# Reading a minibinder's interface with dihydrouracil dehydrogenase

The target, taken from Clostridium dihydrouracil dehydrogenase (NAD(+)): MGKILKEKDKEVIRHFLSNALIGGLNMEKKNDMRFSQIIEEVSRCLLCYDPPCSKACPGGKNAADIIMSLRFKNYKGACHKFMDDLDKSGECGLACNNKMYCQRNCIRGKIDRPIKIRMIHKFLHEESLKVEEVI

The starting minibinder, 92 residues long: SLAMRENIEEIREDIRTLAEIIRLGRVNDDAWDAAEAIFWLIFDLRQEARRRGDYEDAEELLELARELKEYADEVAERLGGGDPEFYFNLIQ

Co-folded model of the target and the binder:
């Protein structure tokens, strides 16, 4: 029974579609909808020693290191690492022109499917905006 | 199953909404994020349908992915980036 997980996916989809229809004005309720998806997704990571995902990013984002932090519940550390990457190379998808070479090279993709690295990065980007607002 | 049929119908409606966003000229990063999320949901559901032996549902999900790709290609073109082919190939 994967119905509950599918319902969260549907909520995320409807959120993006709704935002697109209204020009992206409603940002407030996004983050909680994806947290359980992120936790489940990082649990799939093989924790590769020489991670092809990090090596493939033209912007130098270290997805493997960030995912490792999330895997071991170091959420603040993951956000900090993502903010450093954000400062150096901009938003996820910018340097690779949304080609997601990280996902294309993920070893998990040879087993069933790649880790959803873009989703993880988008989640962390939204979390980093929360930190920026407080400061 | 009935739950799967409901999921398929909801995906169909989401794809129609994406088509409307494109028609209205409101293509932005949220439209791409929606397309990407729908691709992942189709992948998950198709894997479940195939695992259960529900090959008719699996084929219908593949057809939905094919339709989604047409709209996602337009979103990617307007944004100057993205790769719907990558997601579609995972689903096939």
């Amino acid at each position: 029974m994967g119905k509950i997980l599918k319902e969260k996916d549907k909520e995320v989809i409807r959120h993006f579609l709704s935002n697109a229809l209204i020009g992206g004005l409603n940002m407030e309720k996004k983050n909680d909808m994806r947290f359980s998806q992120i936790i489940e997704e990082v649990s799939r990571c093989l924790l590769c020693y020489d991670p092809p995902c990090s090596k493939a990013c033209p912007g130098g984002k270290n997805a493997a290191d960030i995912i490792m932090s999330l895997r071991f519940k170091n959420y603040k550390g993951a956000c900090h690492k993502f903010m450093d990457d954000l400062d150096k190379s901009g938003e996820c998808g910018l340097a690779c022109n949304n080609k997601m070479y990280c996902q294309r090279n993920c070893i998990r993709g040879k087993i069933d499917r790649p880790i959803k690295i873009r989703m993880i990065h988008k989640f962390l980007h939204e979390e980093s905006l929360k930190v920026e607002e407080v400061i | 199953s009935l739950a799967m049929r409901e999921n398929i119908e909801e995906i169909r409606e989401d794809i129609r909404t994406l088509a409307e966003i494109i028609r209205l000229g409101r293509v932005n990063d949220d439209a791409w994020d929606a397309a990407e999320a729908i691709f992942w949901l189709i992948f998950d559901l198709r894997q479940e349908a195939r695992r259960r032996g529900d090959y008719e549902d699996a084929e219908e999900l593949l057809e939905l992915a094919r339709e989604l790709k047409e709209y996602a290609d337009e979103v990617a073109e307007r944004l100057g980036g993205g790769d719907p082919e990558f997601y579609f190939n995972l689903i096939q």

At the site, a target helix offers hydrophobic Ile13, Phe16, Leu17, Ala20 and Leu21 beside basic Lys6 and Lys10. A second target stretch, from Asn97 to Lys122, adds loops and more positive charge. The binder meets them with helices 1, 2 and 4 and adjoining loops.

Every structure and change in binding here is computed, not measured. Each round mutates the incumbent, the best design so far, and its mutations carry forward only if the variant takes over.

## Along the target's first helix

Q: Binder Glu10 pairs with target Lys10, Trp40 rests against target Arg113, Pro114 and Lys116, and Leu45 meets target Lys6. In what direction, if any, would E10D+W40M+L45A move binding?

A: Sharply downward, by prediction. No reliable pose emerges. All three side chains shrink, so lost packing is plausible, but none can be blamed individually.

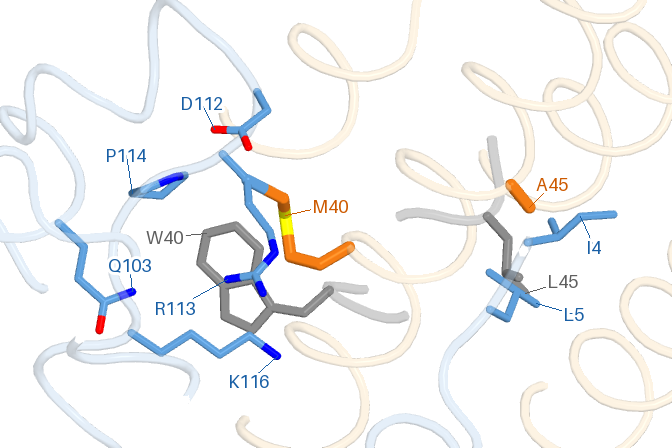
W40M+L45A near target Arg113, Pro114 and Lys116, with old side chains gray, new ones orange and target residues blue. These views use one predicted model apiece and draw its polar contacts as dashes; the text counts only contacts that most of the models share.

Q: Binder Glu36 forms a salt bridge with target Arg118. Will E10M+E36K+L45V, which also alters the partners of target Lys10 and Lys6, let the binder engage more strongly?

A: No, far less strongly in the model, which cannot settle on a pose. Removing two acids and adding a lysine probably suits this basic surface poorly.

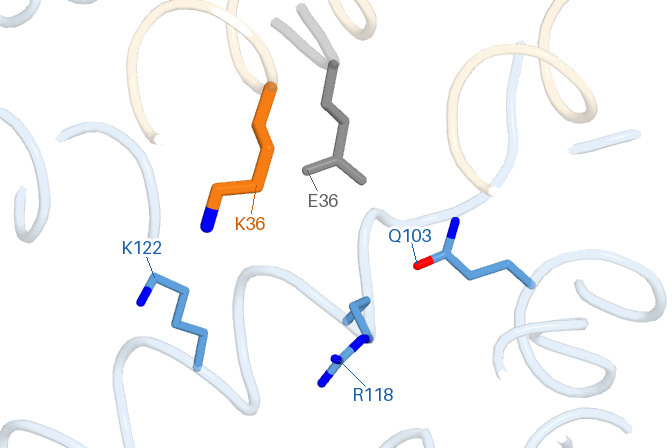
E36K beside target Gln103, Arg118 and Lys122.

Q: Binder Asp14 touches target Ile13 and Leu17, and Thr17 touches target Leu17 and Leu21. Does E10D+D14F+T17R+W40M, repeating two earlier mutations, bring stronger binding than the incumbent's?

A: No, predicted binding roughly matches it. Phe14 spreads onto target Lys10 and Arg14, and Arg17 hydrogen-bonds to target Ser18, but positions 17 and 40 release target Leu21 and Pro114. Gains and losses may cancel.

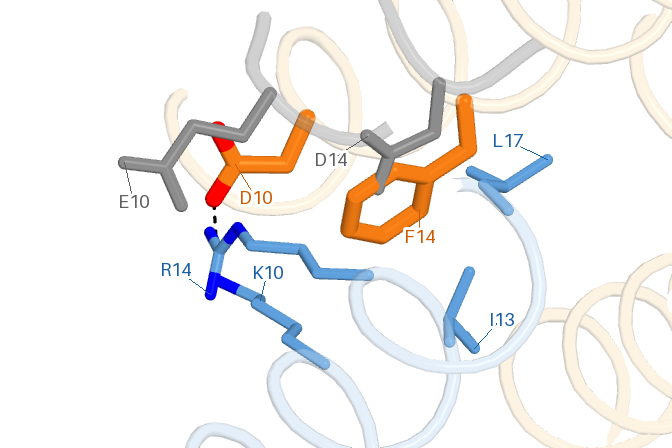
D14F+E10D among target Lys10, Ile13, Arg14 and Leu17.

Q: Binder Ala37, Ile38 and Leu41 surround target Ile13, Leu41 also meets target Lys6, and Asn28 grazes target Ala20 and Gly23. I'm curious: does N28S+A37E+I38M+L41Y leave the target bound more firmly?

A: Yes, more firmly as modelled, and this becomes the incumbent. Tyr41 extends its packing to target Asp9 and Lys10, while Met38 keeps target Ile13. Glu37 lies against target Val12 and Phe16 and pairs with Arg34. Larger side chains may fill the interface better, though their shares cannot be separated.

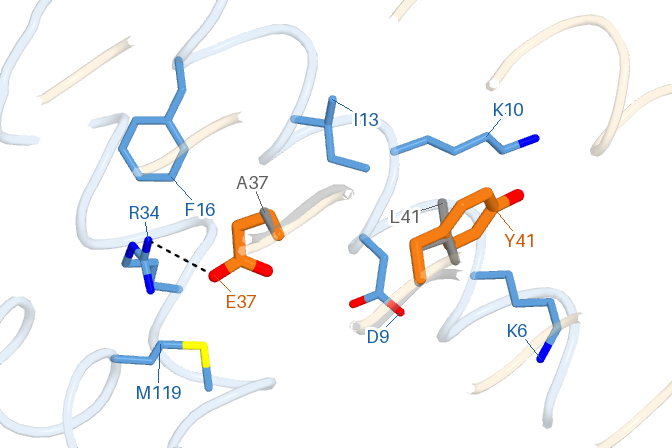
L41Y+A37E with target Lys6, Asp9, Lys10, Ile13, Phe16 and Arg34.

## Around the rim

Q: Binder Phe43, on helix 2, leans on target Arg113. After F43R, does the binder bind more or less avidly?

A: Less avidly, the prediction suggests. Arg43 hydrogen-bonds to the backbone of target Asp112, but the Arg113 packing goes, as does binder Glu36's bridge to target Arg118. In this background, the trade seems unfavorable.

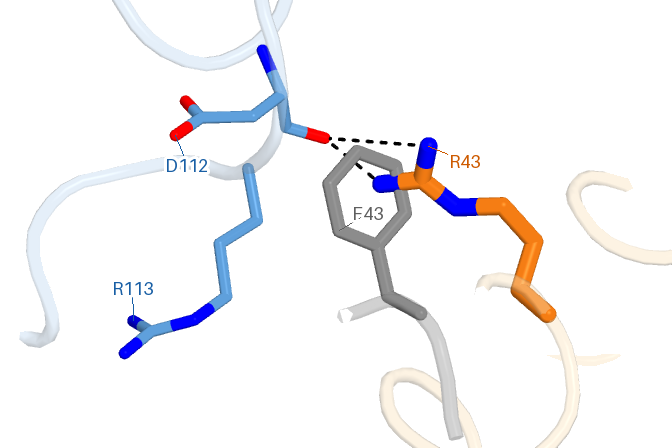
F43R beside target Asp112 and Arg113.

Q: Binder Gly25 sits in a loop without lasting target contact. Assume G25N is introduced. Is binding predicted to drop?

A: No, it is predicted to stay about level. Asn25 finds no steady partner either, which may explain the indifference.

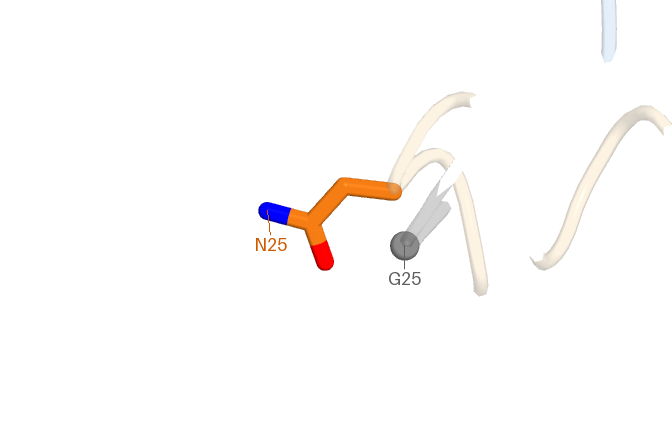
G25N, with no target residue close enough to draw.

Q: Binder Ile21, on helix 1, covers target Leu17, Ala20 and Leu21. Which way, if any, would I21V move binding?

A: Computed binding essentially stays put. The shorter valine gives up target Leu17, but binder Leu18 picks it up, perhaps compensating.

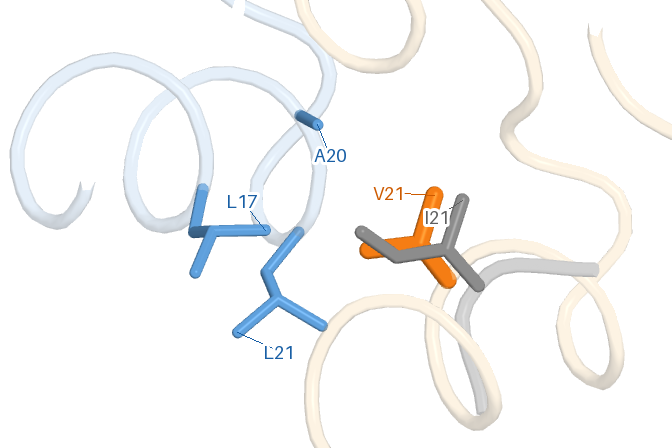
I21V facing target Leu17, Ala20 and Leu21.

Q: Binder Phe86, on helix 4, lies against target Gln103 and Arg104. Will F86Q let the binder engage more strongly?

A: No, less strongly, by prediction. Gln86 hydrogen-bonds to the backbone of target Lys99, apparently a poor substitute for a broad ring resting on long side chains.

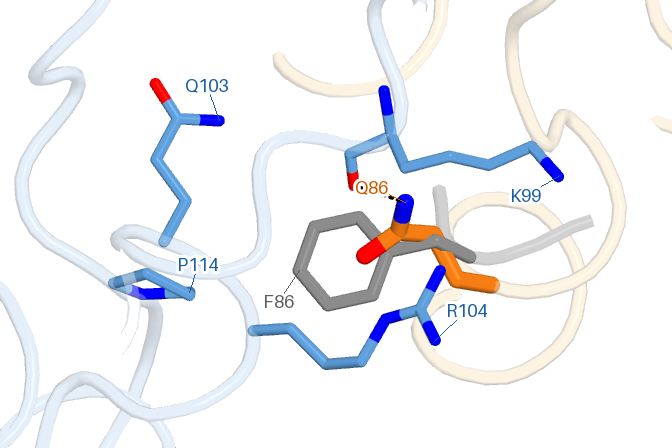
F86Q with target Lys99, Gln103 and Arg104.

Q: Binder Asp30, early in helix 2, touches target Asn19 and Ala20. Does D30M bring about stronger binding?

A: Yes, stronger binding is predicted, giving a new incumbent. Met30 keeps both contacts and adds target Phe16. A flexible, nonpolar chain likely suits this hydrophobic patch better than a carboxylate, which is costly to shield from water.

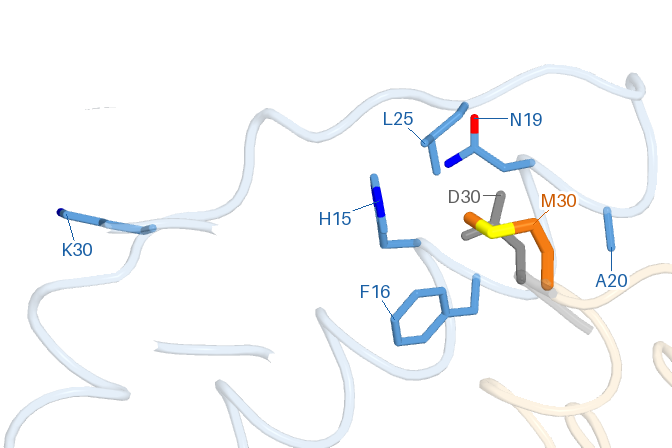
D30M against target Phe16, Asn19 and Ala20.

## Helix 2 and the target's Asp112 loop

Q: With Met30 in place, binder Phe43 still rests on target Arg113. Would you expect F43R to leave the target bound more firmly now?

A: No, far less firmly in the model. Arg43 again exchanges that packing for a bond to the backbone of target Asp112. The contacts do not explain the larger penalty.

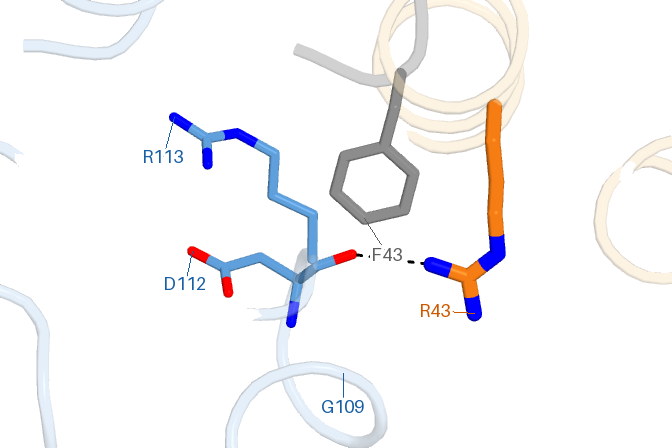
F43R near target Gly109, Asp112 and Arg113.

Q: Binder Asn7 hydrogen-bonds to target Lys10, while Asp33 touches target Phe16 and pairs with Arg118 and Lys122. Binder Met38 and Phe43 meet target Ile13 and Arg113. After N7D+D33N+M38I+F43R, is binding more or less avid?

A: Much less avid, as computed. Asp7 pairs with target Lys10, Ile38 keeps its predecessor's contact and Arg43 bonds as before, but Asn33 forms no salt bridges. That loss and F43R are both suspects.

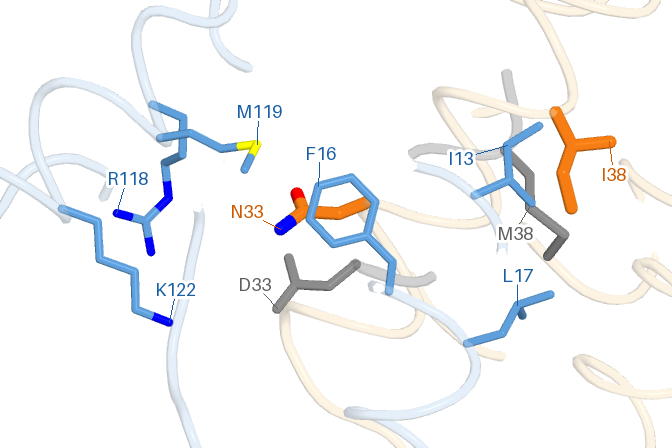
D33N+M38I with target Ile13, Phe16, Arg118 and Lys122.

Q: Binder Glu37 touches target Val12 and Phe16 and pairs with Arg34 and Lys122, close to the target's like-charged Asp9. Binder Gly25 remains free, and Phe43 remains on target Arg113. Assume G25N+E37A+F43R. Is binding predicted to drop?

A: No, it is predicted to rise, and this variant takes over. Ala37 only brushes target Ile13 and Lys116, Asn25 has no partner, and Arg43 makes its familiar backbone bond. Elsewhere, binder Asp29 gains bonds to target Asn98 and Arg118, and binder Trp32 to Asn98's backbone.

Neither G25N nor F43R helps singly in earlier rounds, so context seems to matter. Removing Glu37 may relieve repulsion and allow a fit that accommodates Arg43, but no variant isolates E37A.

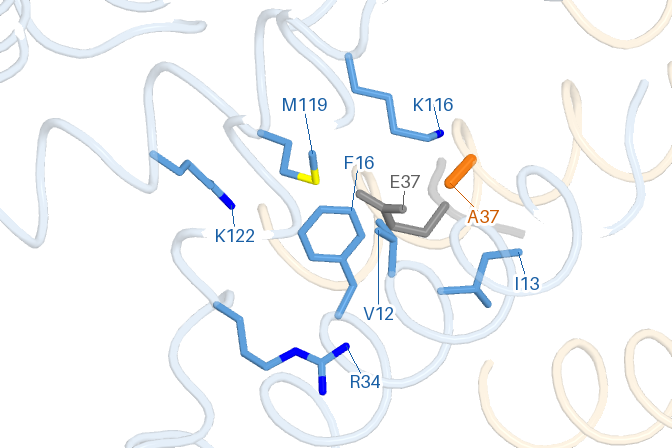
E37A amid target Val12, Ile13, Phe16, Arg34 and Lys122.

Q: Binder Arg43 now bonds to the backbone of target Asp112. In what direction would R43E move binding?

A: Steeply downward, by prediction, with no dependable pose. Glutamate cannot donate a hydrogen bond as arginine does, and target Asp112 may repel it.

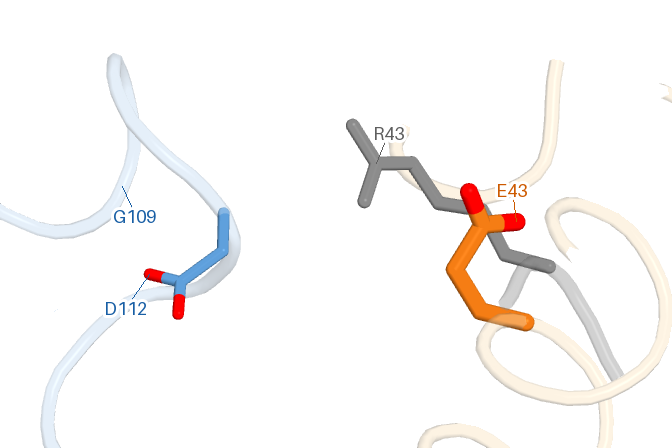
R43E near target Gly109 and Asp112.

## Across the interface's polar contacts

Q: Binder Phe86 lies on target Arg104 and Arg43 holds target Asp112, while binder Glu9 and Arg50 lack steady contacts. Will E9R+R43A+R50K+F86Y let the binder engage more strongly?

A: No, much less strongly as modelled, and its placement is uncertain. Positions 43 and 86 are the likelier causes, since they touch the target.

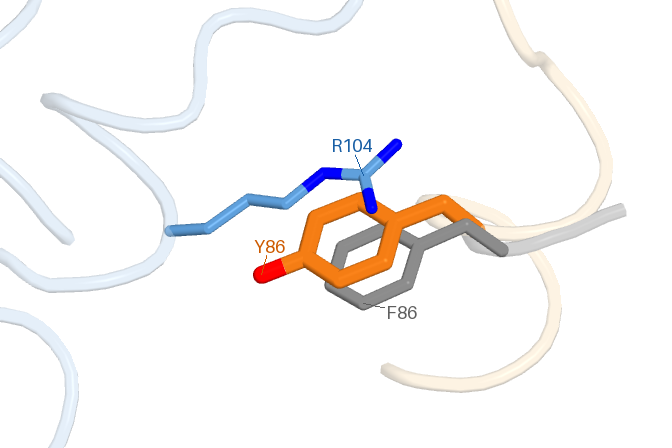
F86Y beside target Arg104.

Q: Binder Glu10 pairs with target Lys10, Glu20 skims target Leu21, Asp33 bridges target Arg118 and Lys122, and Arg43 holds target Asp112. Does E10D+E20K+D33A+R43M bring stronger binding?

A: No, predicted binding weakens greatly, without a trustworthy pose. Alanine and methionine cannot make the polar bonds of Asp33 and Arg43, which probably contributes.

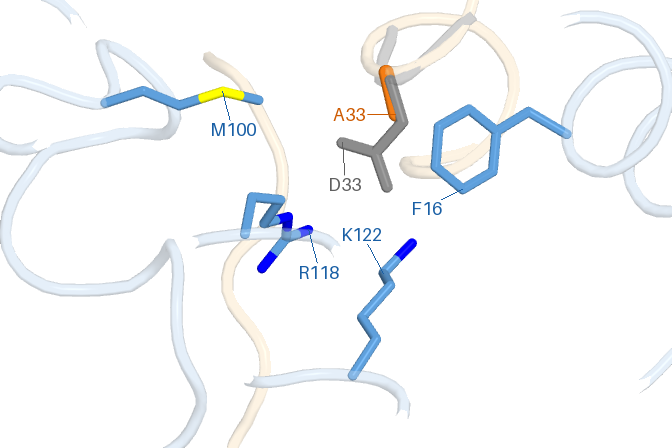
D33A, laid onto the incumbent's pose, with target Phe16, Arg118 and Lys122.

Q: Binder Asp14 pairs with target Arg14, and Asp29 bonds to target Asn98 and Arg118; binder Glu20 and Asp33 sit as just described. What do you think: does D14G+E20V+D29S+D33N leave the target bound more firmly?

A: No, far less firmly by computation, and no pose is convincing. Three salt-bridging acids disappear together, and glycine may also loosen helix 1.

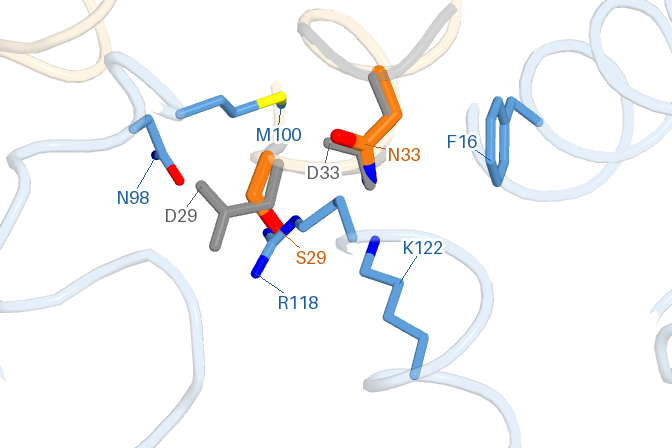
D33N+D29S, laid onto the incumbent's pose, with target Asn98, Arg118 and Lys122.

Q: Binder Arg26 touches target Leu21 and bonds to its backbone. Binder Trp32 does likewise with target Asn98, also a partner of binder Asp29. After R26E+D29L+W32Y, is binding more or less avid?

A: Far less avid, the model suggests, with no clear pose. Disruption of these polar links is a plausible shared cause.

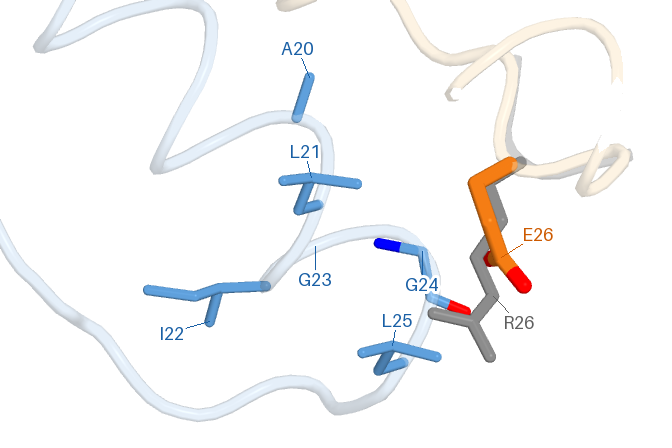
R26E near target Ala20, Leu21 and Ile22.

Q: Binder Tyr41 spans target Lys6, Asp9, Lys10 and Ile13, Arg43 holds target Asp112, and binder Asn89 has no steady partner. Suppose Y41M+R43F+N89D is introduced. Is binding predicted to drop?

A: Yes, it is predicted to drop sharply. Met41 loses target Lys6, Phe43 returns to target Arg113, and Asp89 stays free. Binder Asp29 and Trp32 lose their bonds to the target, so the cost may extend along helix 2.

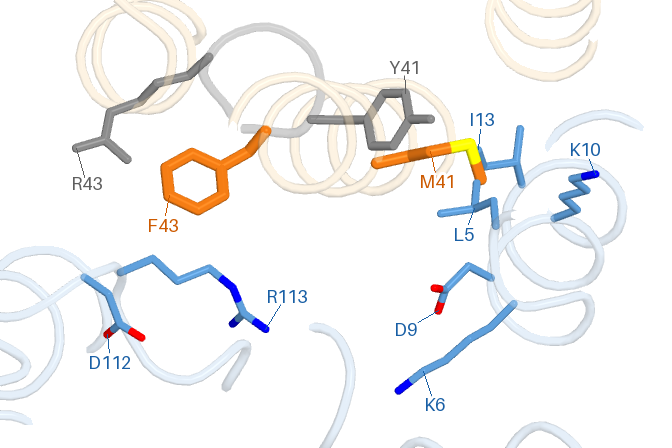
Y41M+R43F with target Lys6, Asp9, Lys10, Ile13, Asp112 and Arg113.

Q: Binder Asp33 nestles against target Phe16 and Arg118 and pairs with Arg118 and Lys122. In what direction, if any, would D33N alone move binding?

A: Far downward, by prediction, leaving no reliable pose. Asparagine keeps aspartate's size but lacks its charge, so the charge is probably what matters.

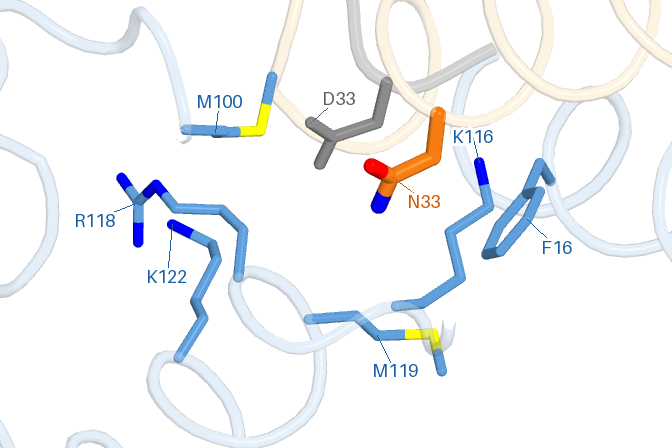
D33N among target Phe16, Arg118 and Lys122.

## The whole interface

The best design overall comes from the G25N+E37A+F43R round: SLAMRENIEEIREDIRTLAEIIRLNRVSDMAWDAAEAMFWYIRDLRQEARRRGDYEDAEELLELARELKEYADEVAERLGGGDPEFYFNLIQ

It differs from the start by G25N+N28S+D30M+I38M+L41Y+F43R, with position 37 back at alanine. Its modelled interface is confident, and its predicted binding is far better than the start's.

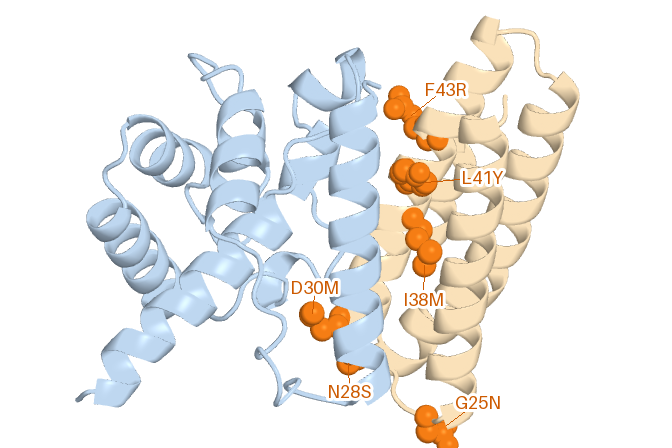
The final complex, with the target pale blue, the binder pale orange and side chains that differ from the start as orange spheres.

The predictions favor a binder that covers the target's hydrophobic helix and offers acids to its basic patch. The clearest single-position evidence supports Asp33 facing target Arg118 and Lys122, nonpolar Met30 by target Phe16, and aromatic Phe86 on target Arg104. Tyr41 and Met38 around target Ile13 have support only within combinations, as do the polar links from binder Arg26, Asp29 and Trp32.

On the binder, Arg43 is favored only alongside Ala37 and Asn25; with Glu37 and Gly25, phenylalanine does better. Position 21 tolerates valine, and position 25 takes glycine or asparagine. The predictions argue against neutralizing Asp33, putting glutamate at 43 or trading Phe86's ring for glutamine.